Engineering a nanobody against a Streptomyces STAS domain

The surface covered by this nanobody lay on a STAS domain-containing protein from Streptomyces. It consisted mainly of β-strands bearing aromatic, small and charged side chains, bordered by helical residues and the C-terminal tail.

Target sequence: MNISTFVVGYTAAIFPHGDIDHEALPALRAASDALPPDVRTVTWAMDQVPFMDTTALHLLHEQRTAARHRGRTLFVRGLRPQHHRLLTVAASVSPTMDFLALNRCR

Starting nanobody: EVQLVESGGGLVQPGGSLRLSCAASGFTFSDAWMSWVRQAPGKGLEWIGRISTGGSTDYNPSLKSLVTISRDNSKNTLYLQMNSLRAEDTATYYCAKELEAYDLSGRPGNFPYYWGQGTTVTVSS

Predicted complex (target, then binder):
């Protein structure tokens, strides 16, 4: 999986390119772990992610927990129709995977 | 395609003033948050500030007294006014278009993503 990372001041963005599934997790975690410690906001830009399964929601859950420990705010952008459908289904079956607030974004 | 072209850089004496411009095309300028970022030689990127669609500004606290960001939506142009320039303000200055993102509670945020090639400001006697 190709991942582009962008840092300006206290703001970082991570741009995965390709599907987010179980095999993508190690690279996605590494990109997050490599961010400078003074970063205070992190955006996951899904614009170039054609498909994601529930692995992406587990990633968001763990990244939210990590961000709270580091004093960071986590942002998401660029969700596609398939991603929005995944968020809807996951929220209906698991309260801990309830990211429905992101369905208001495009 | 998003295009941003900075201009107005050059040589200026300490204590001087300079106004940089950024010509924007390839998107609806009035709908975009815009920002300025600079990079001094051998240093990392430094955020200067940003301006909302409605003209509200937010600045890096270390630069707040030296800079003013403004926009003219009728000309698709972003401006950076710099005053009381010092040698440490020598840098390449970049205009950026921000992308919108949302936190996990759905609250909006922005980050600079599309960049111009920059314009160089040299502050020297």
């Amino acid at each position: 999986m190709n991942i582009s990372t962008f840092v300006v001041g206290y703001t970082a963005a991570i741009f995965p390119h390709g599907d987010i599934d179980h095999e993508a997790l190690p690279a996605l975690r590494a990109a997050s772990d490599a961010l400078p410690p003074d970063v205070r906001t992190v955006t996951w830009a899904m614009d170039q992610v054609p498909f994601m399964d529930t692995t992406a929601l587990h990633l968001l859950h763990e990244q939210r927990t990590a961000a709270r420990h580091r004093g960071r705010t986590l942002f998401v952008r660029g969700l596609r129709p398939q991603h929005h459908r995944l968020l809807t289904v996951a929220a209906s079956v698991s309260p801990t995977m309830d990211f429905l607030a992101l369905n208001r974004c495009r | 395609e998003v295009q941003l072209v900075e201009s107005g850089g050059g040589l200026v004496q300490p204590g001087g003033s300079l106004r940089l411009s950024c010509a924007a095309s390839g998107f609806t300028f009035s709908d975009a948050w815009m920002s300025w970022v600079r990079q001094a030689p051998g240093k990392g990127l430094e955020w200067i500030g940003r301006i909302s669609t409605g003209g509200s500004t937010d600045y890096n606290p270390s630069l707040k007294s030296l800079v003013t960001i403004s926009r003219d939506n009728s000309k698709n142009t972003l401006y950076l006014q710099m005053n009381s320039l010092r040698a440490e303000d020598t840098a390449t200055y970049y205009c950026a278009k921000e992308l919108e993102a949302y936190d996990l509670s759905g609250r909006p945020g922005n980050f600079p993503y599309y960049w111009g090639q920059g314009t160089t400001v040299t502050v020297s006697s």

Residues are numbered sequentially along each chain, without an antibody numbering scheme. At the start, the binder's third complementarity-determining region (CDR3) lay across target Phe15, Phe75 and Arg77, while its framework residues Val37, Leu45 and Trp115 gathered around target Val8. All mutations were in the binder's CDR3, and each design was made from the running best and compared with it. The structures and outcomes were all computed, and no binding measurement supports them.

1. The mutation p.Leu99Asp replaced a leucine that rested against target Arg77. The design scored far below the starting nanobody, which remained the running best. No reliable pose emerged, so an acid near this arginine was evidently not sufficient in itself.

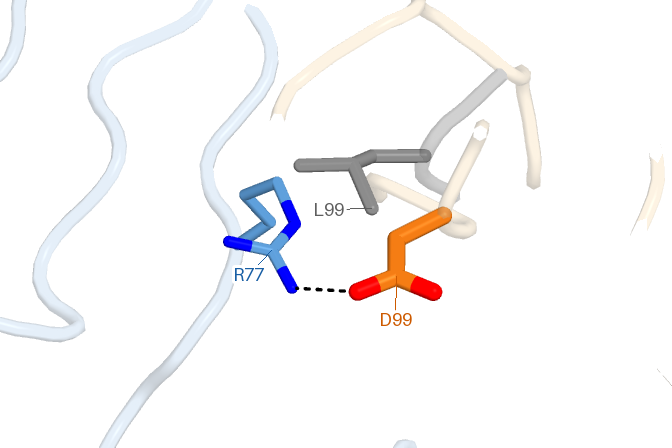
The p.Leu99Asp site, with the old side chain in gray, the new one in orange and target Arg77 in blue. These views use one predicted model apiece and draw its polar contacts as dashes; the description keeps to bonds found in a majority of the models.

2. Here p.Leu99Asp was paired with p.Tyr113Phe, at a tyrosine that touched target Phe15. The pair was predicted to bind more tightly and became the running best. Asp99 formed a salt bridge with target Arg77, and Phe113 lay against target Thr43 and Arg77. Binder Phe111 moved from target Ala13, Phe15 and Thr43 to Thr11 and Phe75. Removing the hydroxyl probably let the loop settle where the aspartate could pair with the arginine.

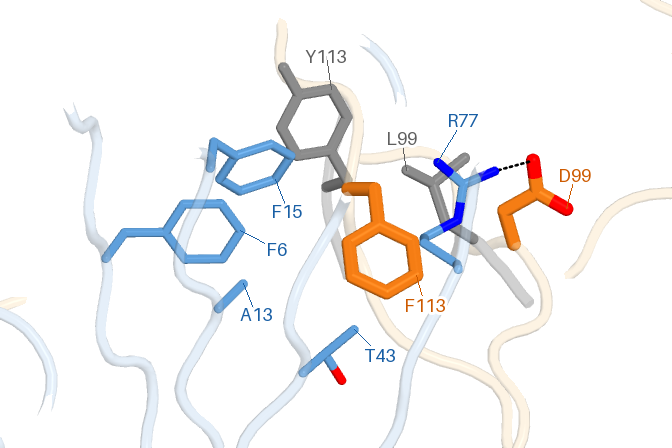
Mutations p.Tyr113Phe and p.Leu99Asp with target Phe6, Ala13, Phe15, Thr43 and Arg77.

3. The mutation p.Phe113Gly removed the ring lying on target Thr43 and Arg77. It was computed to be highly unfavorable. The binder could not be placed with confidence; glycine probably left a gap and loosened the loop.

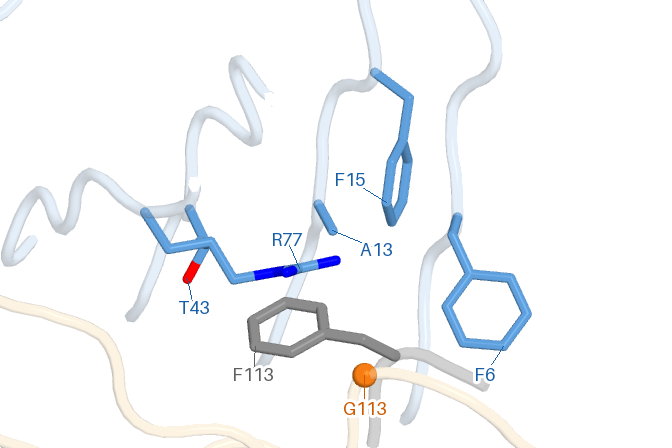
Mutation p.Phe113Gly with target Ala13, Phe15, Thr43 and Arg77.

4. With p.Phe111Met, a flexible chain replaced the ring touching target Thr11 and Phe75. Predicted binding was much weaker. No dependable pose was found, suggesting that the loop, as it then stood, relied on the rigid ring.

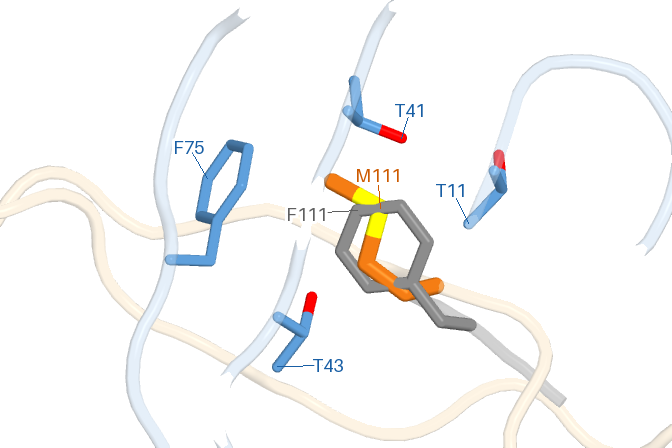
Mutation p.Phe111Met with target Thr11, Thr41, Thr43 and Phe75.

5. This design combined p.Phe111Met with p.Gly109Gln and p.Pro112Ile; the glycine had only grazed target Phe75, and the proline target Phe6. It scored above the running best, and all three mutations were carried forward. Gln109 and Met111 both met target Phe75, and Ile112 met target Phe6. In the framework, Leu45 gained target Phe6 and Trp115 gained target Phe15, while Trp47 and Trp115 left target Val8. Fuller coverage of the exposed rings may have made methionine acceptable, although no single mutation could be credited.

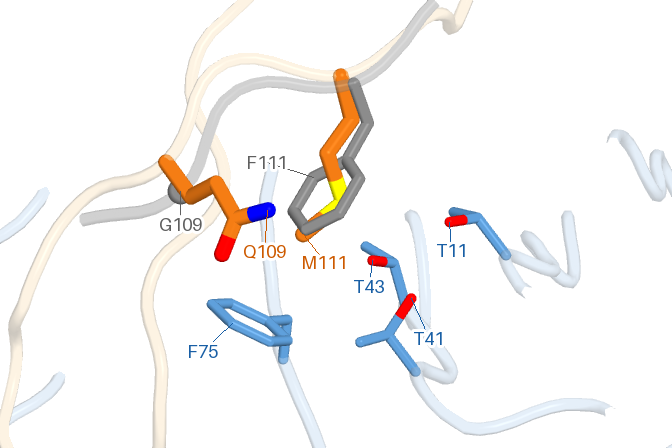
Mutations p.Phe111Met and p.Gly109Gln with target Thr11, Thr41, Thr43 and Phe75.

6. The mutation p.Phe113Tyr restored the hydroxyl to a ring that now contacted target Ala13, Phe15, Thr43 and Arg77. The design scored far below the running best. Tyrosine kept all these contacts and added a hydrogen bond to Thr43, so the contacts did not explain the result. Possibly that bond failed to repay the cost of stripping water from the hydroxyl.

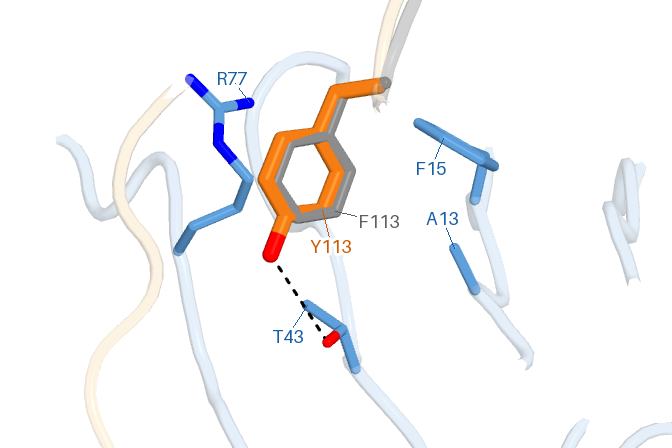
Mutation p.Phe113Tyr with target Ala13, Phe15, Thr43 and Arg77.

7. Three neighbors changed together in p.Ala101Thr, p.Tyr102Leu and p.Asp103Leu. The alanine and aspartate had touched target Phe75, while the tyrosine touched target Cys105 and shared a backbone hydrogen bond with target Val76. The combination was computed to be strongly unfavorable. Its pose was uncertain, but the new side chains may have disturbed this close backbone pairing.

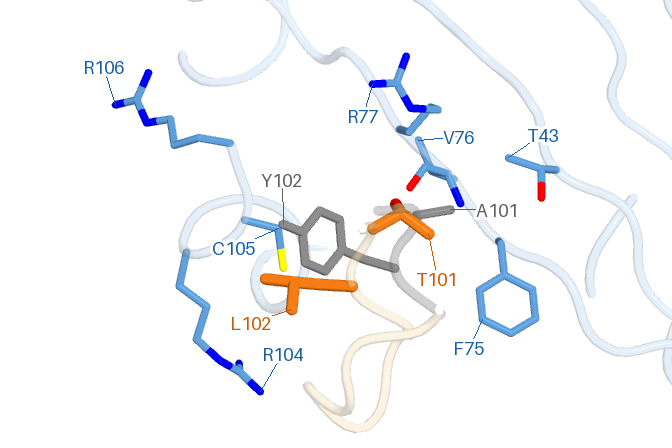
Mutations p.Ala101Thr and p.Tyr102Leu, overlaid on the earlier pose, with target Phe75, Val76, Arg77 and Cys105.

8. The next design carried p.Asp99Asn, p.Asp103Thr and p.Tyr114Arg. Asp99 had paired with target Arg77, Asp103 had touched target Phe75, and Tyr114 had brushed target Asp47 and Arg77. It was predicted to bind far more weakly, and gave no trustworthy pose. Losing two acids and adding a base plausibly made the loop a poor partner for Arg77.

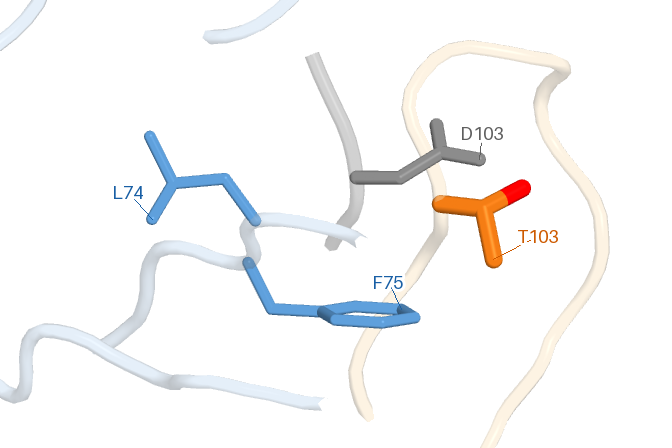
Mutation p.Asp103Thr, overlaid on the earlier pose, with target Leu74 and Phe75.

9. The mutations p.Ser105Pro and p.Arg107Ile replaced a serine whose backbone hydrogen-bonded to target Arg104 and an arginine at the edge of target Phe75. The pair scored far below the running best. No clear placement resulted; proline may have distorted the turn, though its effect was not isolated.

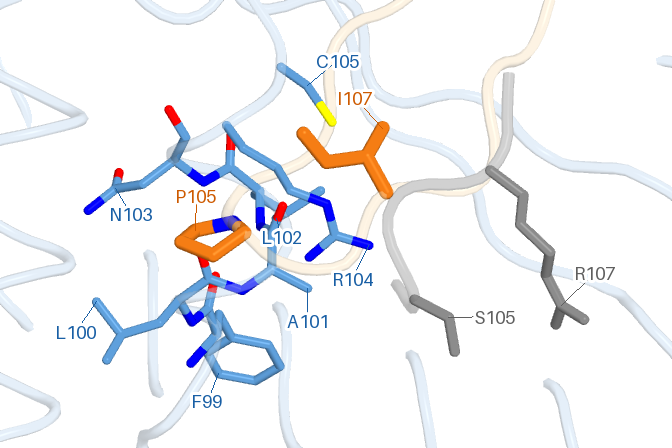
Mutations p.Ser105Pro and p.Arg107Ile, overlaid on the earlier pose, with target residues Phe99 through Cys105.

10. The mutation p.Gly106Lys added a side chain where glycine had skimmed target Ala101, Arg104 and Cys105. Much weaker binding was predicted. The complex was poorly defined, perhaps because lysine lacked room or was repelled by the target's arginines.

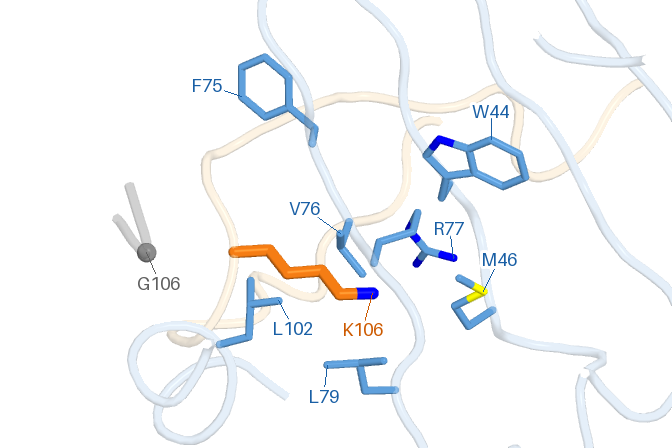
Mutation p.Gly106Lys, overlaid on the earlier pose, with target Trp44, Phe75, Val76, Arg77 and Leu102.

11. At the same glycine, p.Gly106Tyr introduced an uncharged ring. This was computed to be highly unfavorable, again without a reliable pose. Since both replacements fared poorly, bulk or a need for glycine's backbone freedom seemed a likelier cause than charge.

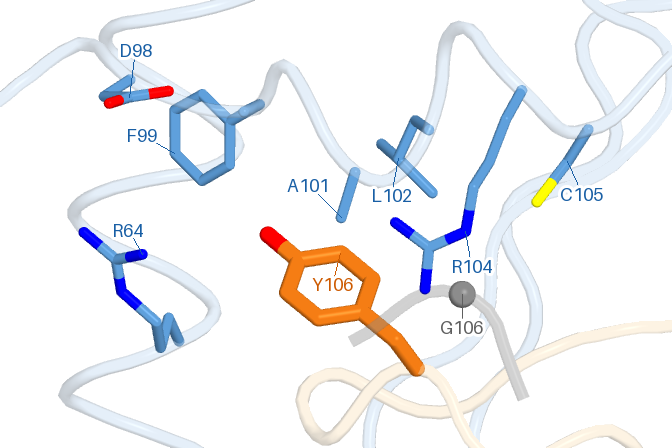
Mutation p.Gly106Tyr, overlaid on the earlier pose, with target Arg64, Phe99, Ala101, Arg104 and Cys105.

12. With p.Phe113Ser, a small polar group replaced the ring spanning target Ala13, Phe15, Thr43 and Arg77. The design scored far below the running best. Serine reached only Arg77, and binder Glu100 lost its backbone hydrogen bond to that residue. The ring therefore seemed both to cover the strands and to brace nearby contacts.

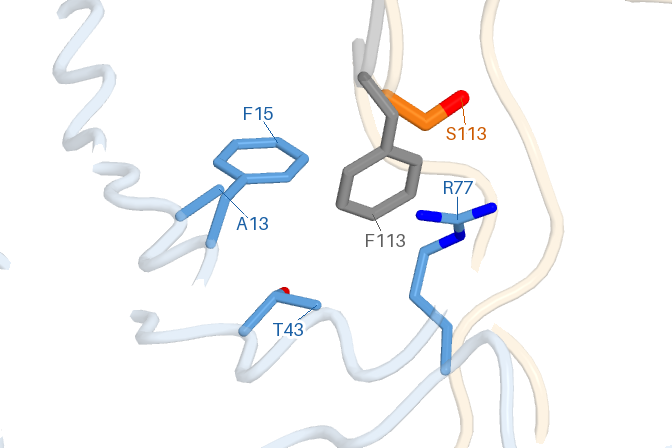
Mutation p.Phe113Ser with target Ala13, Phe15, Thr43 and Arg77.

13. This design altered the same ring by p.Phe113Leu, and the tyrosine beside target Val76 and Cys105 by p.Tyr102Trp. It was predicted to bind much more weakly. Trp102 kept the tyrosine's contacts and added target Arg77 and Arg106, while binder Leu104 exchanged target Phe99 for Leu60 and Leu74. However, Leu113 missed target Ala13 and Phe15, and framework Leu45 and Trp115 lost target Phe6 and Phe15, respectively. The losses on the strands probably outweighed the gains elsewhere.

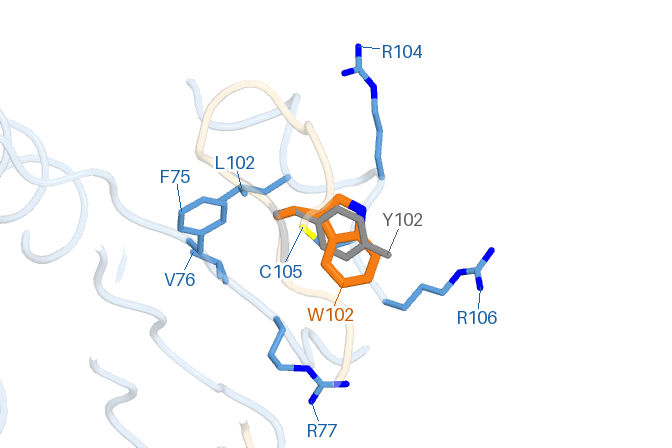
Mutation p.Tyr102Trp with target Val76, Arg77, Cys105 and Arg106.

14. The mutation p.Glu100Leu changed a residue that hydrogen-bonded to target Arg77 through its backbone. It was computed to be favorable and was carried forward in the new running best. Leucine kept the same bond and added no contact of its own, leaving the gain unexplained; it may have steadied the loop internally.

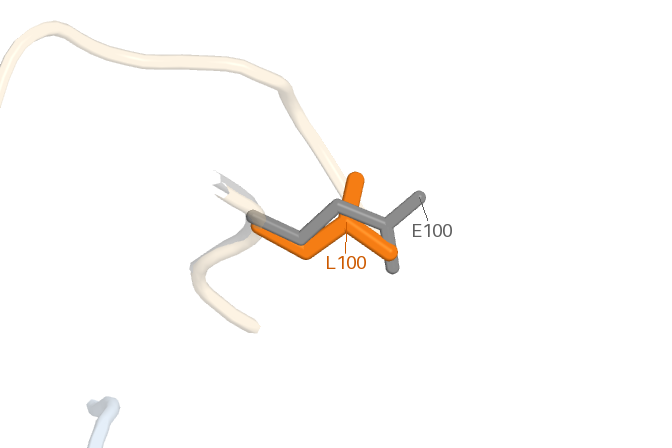
Mutation p.Glu100Leu, with no target residue near enough to be drawn.

15. The mutations p.Asp99Val and p.Tyr102Arg replaced the partner of target Arg77 and a tyrosine that, besides meeting target Val76 and Cys105, now hydrogen-bonded to the backbone of target Arg106. The design scored far below the running best and could not be positioned reliably. Valine cannot form a salt bridge, and added positive charge probably suited this arginine-rich surface poorly.

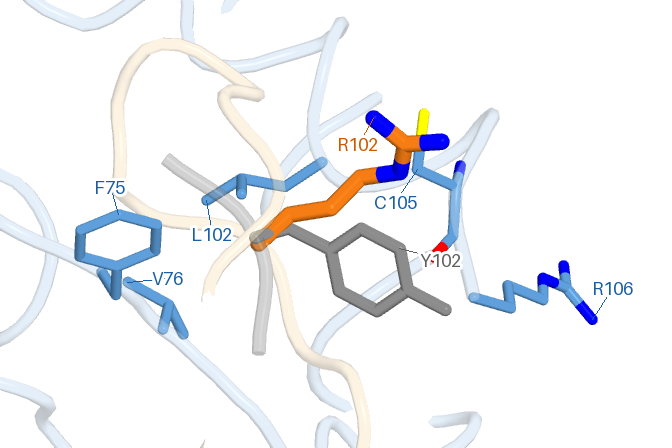
Mutation p.Tyr102Arg, overlaid on the earlier pose, with target Val76, Cys105 and Arg106.

16. The same two residues were changed by p.Asp99Asn and p.Tyr102Phe. Binding was predicted to be far weaker, with no convincing pose. Both mutations roughly preserved shape, which suggested that the charge, the hydroxyl or both mattered.

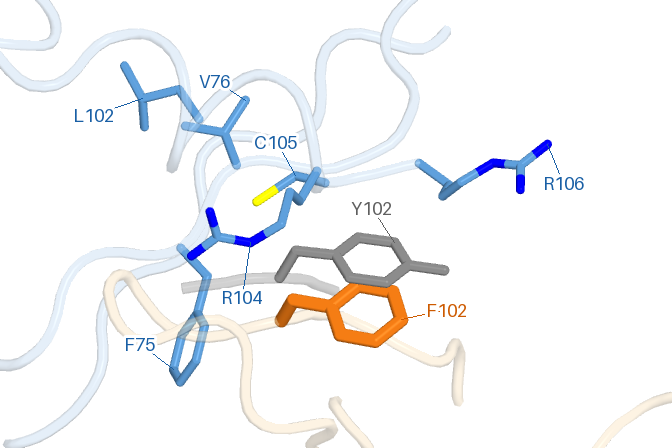
Mutation p.Tyr102Phe with target Val76, Cys105 and Arg106.

17. This design combined p.Asp99Ser and p.Leu100Gln, at two residues bonded to target Arg77, with p.Ile112Val, at a contact with target Phe6. The set was computed to be strongly unfavorable. Its placement was uncertain, but loss of the salt bridge and a shorter reach toward Phe6 could each have contributed.

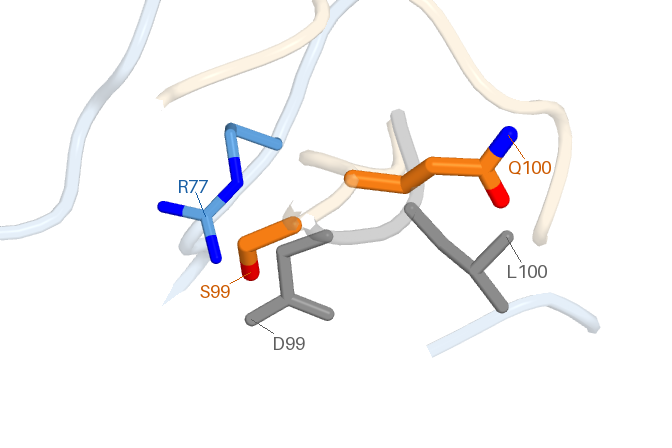
Mutations p.Leu100Gln and p.Asp99Ser, overlaid on the earlier pose, with target Arg77.

18. The mutation p.Asp99Leu restored the original residue beside target Arg77, while p.Ser105Tyr enlarged a serine that now only brushed target Ala101. The pair scored far below the running best. Without a dependable pose, the missing charge could not be distinguished from possible crowding at the turn.

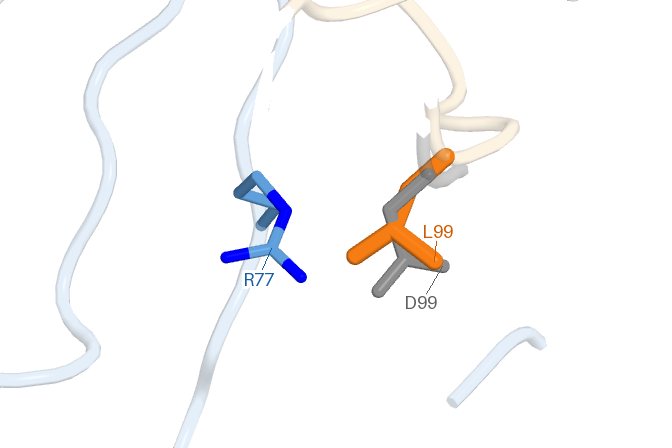
Mutation p.Asp99Leu, overlaid on the earlier pose, with target Arg77.

19. The mutations p.Leu100Gln and p.Tyr102Ile replaced the leucine bonded to target Arg77 and the tyrosine contacting target Val76, Cys105 and Arg106. The design was predicted to bind much more weakly. The backbone bonds to Arg77 and Val76 survived, and isoleucine touched target Leu102 and Cys105, but the bond to Arg106 disappeared. That loss may have mattered, although the glutamine could also have been responsible.

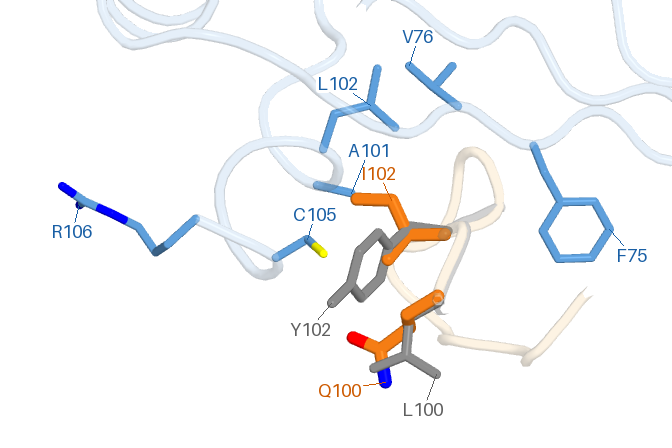
Mutations p.Tyr102Ile and p.Leu100Gln with target Val76, Leu102, Cys105 and Arg106.

The best overall was design 14, which carried p.Leu99Asp, p.Glu100Leu, p.Gly109Gln, p.Phe111Met, p.Pro112Ile and p.Tyr113Phe. It scored far above the starting nanobody, and its interface was predicted with confidence.

Final nanobody: EVQLVESGGGLVQPGGSLRLSCAASGFTFSDAWMSWVRQAPGKGLEWIGRISTGGSTDYNPSLKSLVTISRDNSKNTLYLQMNSLRAEDTATYYCAKEDLAYDLSGRPQNMIFYWGQGTTVTVSS

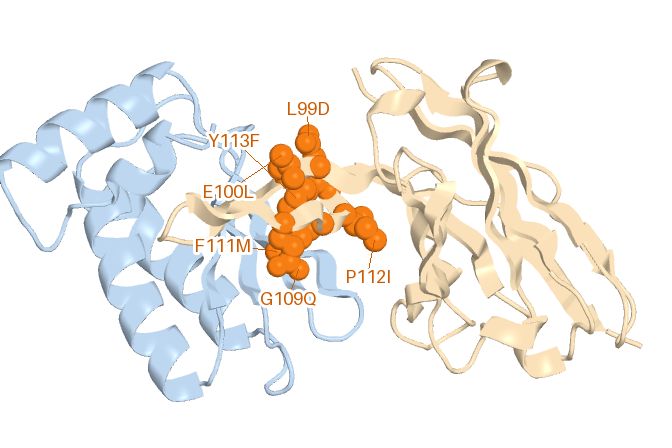
The whole final complex, with the target in pale blue, the binder in pale orange and the side chains that differ from the start as orange spheres.

Against this target, the predictions favored a binder that covered the exposed strands with largely nonpolar side chains and offered an acid to target Arg77. The clearest preference was for phenylalanine at binder position 113, over target Ala13, Phe15, Thr43 and Arg77; glycine, serine and even tyrosine scored far lower. Binder Asp99 supplied the salt bridge, but was favored only alongside Phe113. Binder Gln109, Met111 and Ile112 were favored as a set around target Phe75 and Phe6, and leucine was preferred to glutamate at binder position 100.

Toward the target's tail, the predictions favored keeping binder Tyr102, with its backbone and side-chain hydrogen bonds, although it was never changed alone. Binder Leu104 and the framework residues provided further hydrophobic contacts that no mutation tested. The changes to avoid, by these predictions, were large side chains at binder Gly106 and combinations that removed the charge of Asp99, replaced Tyr102 or Ser105, or brought positive charge toward the target's arginines.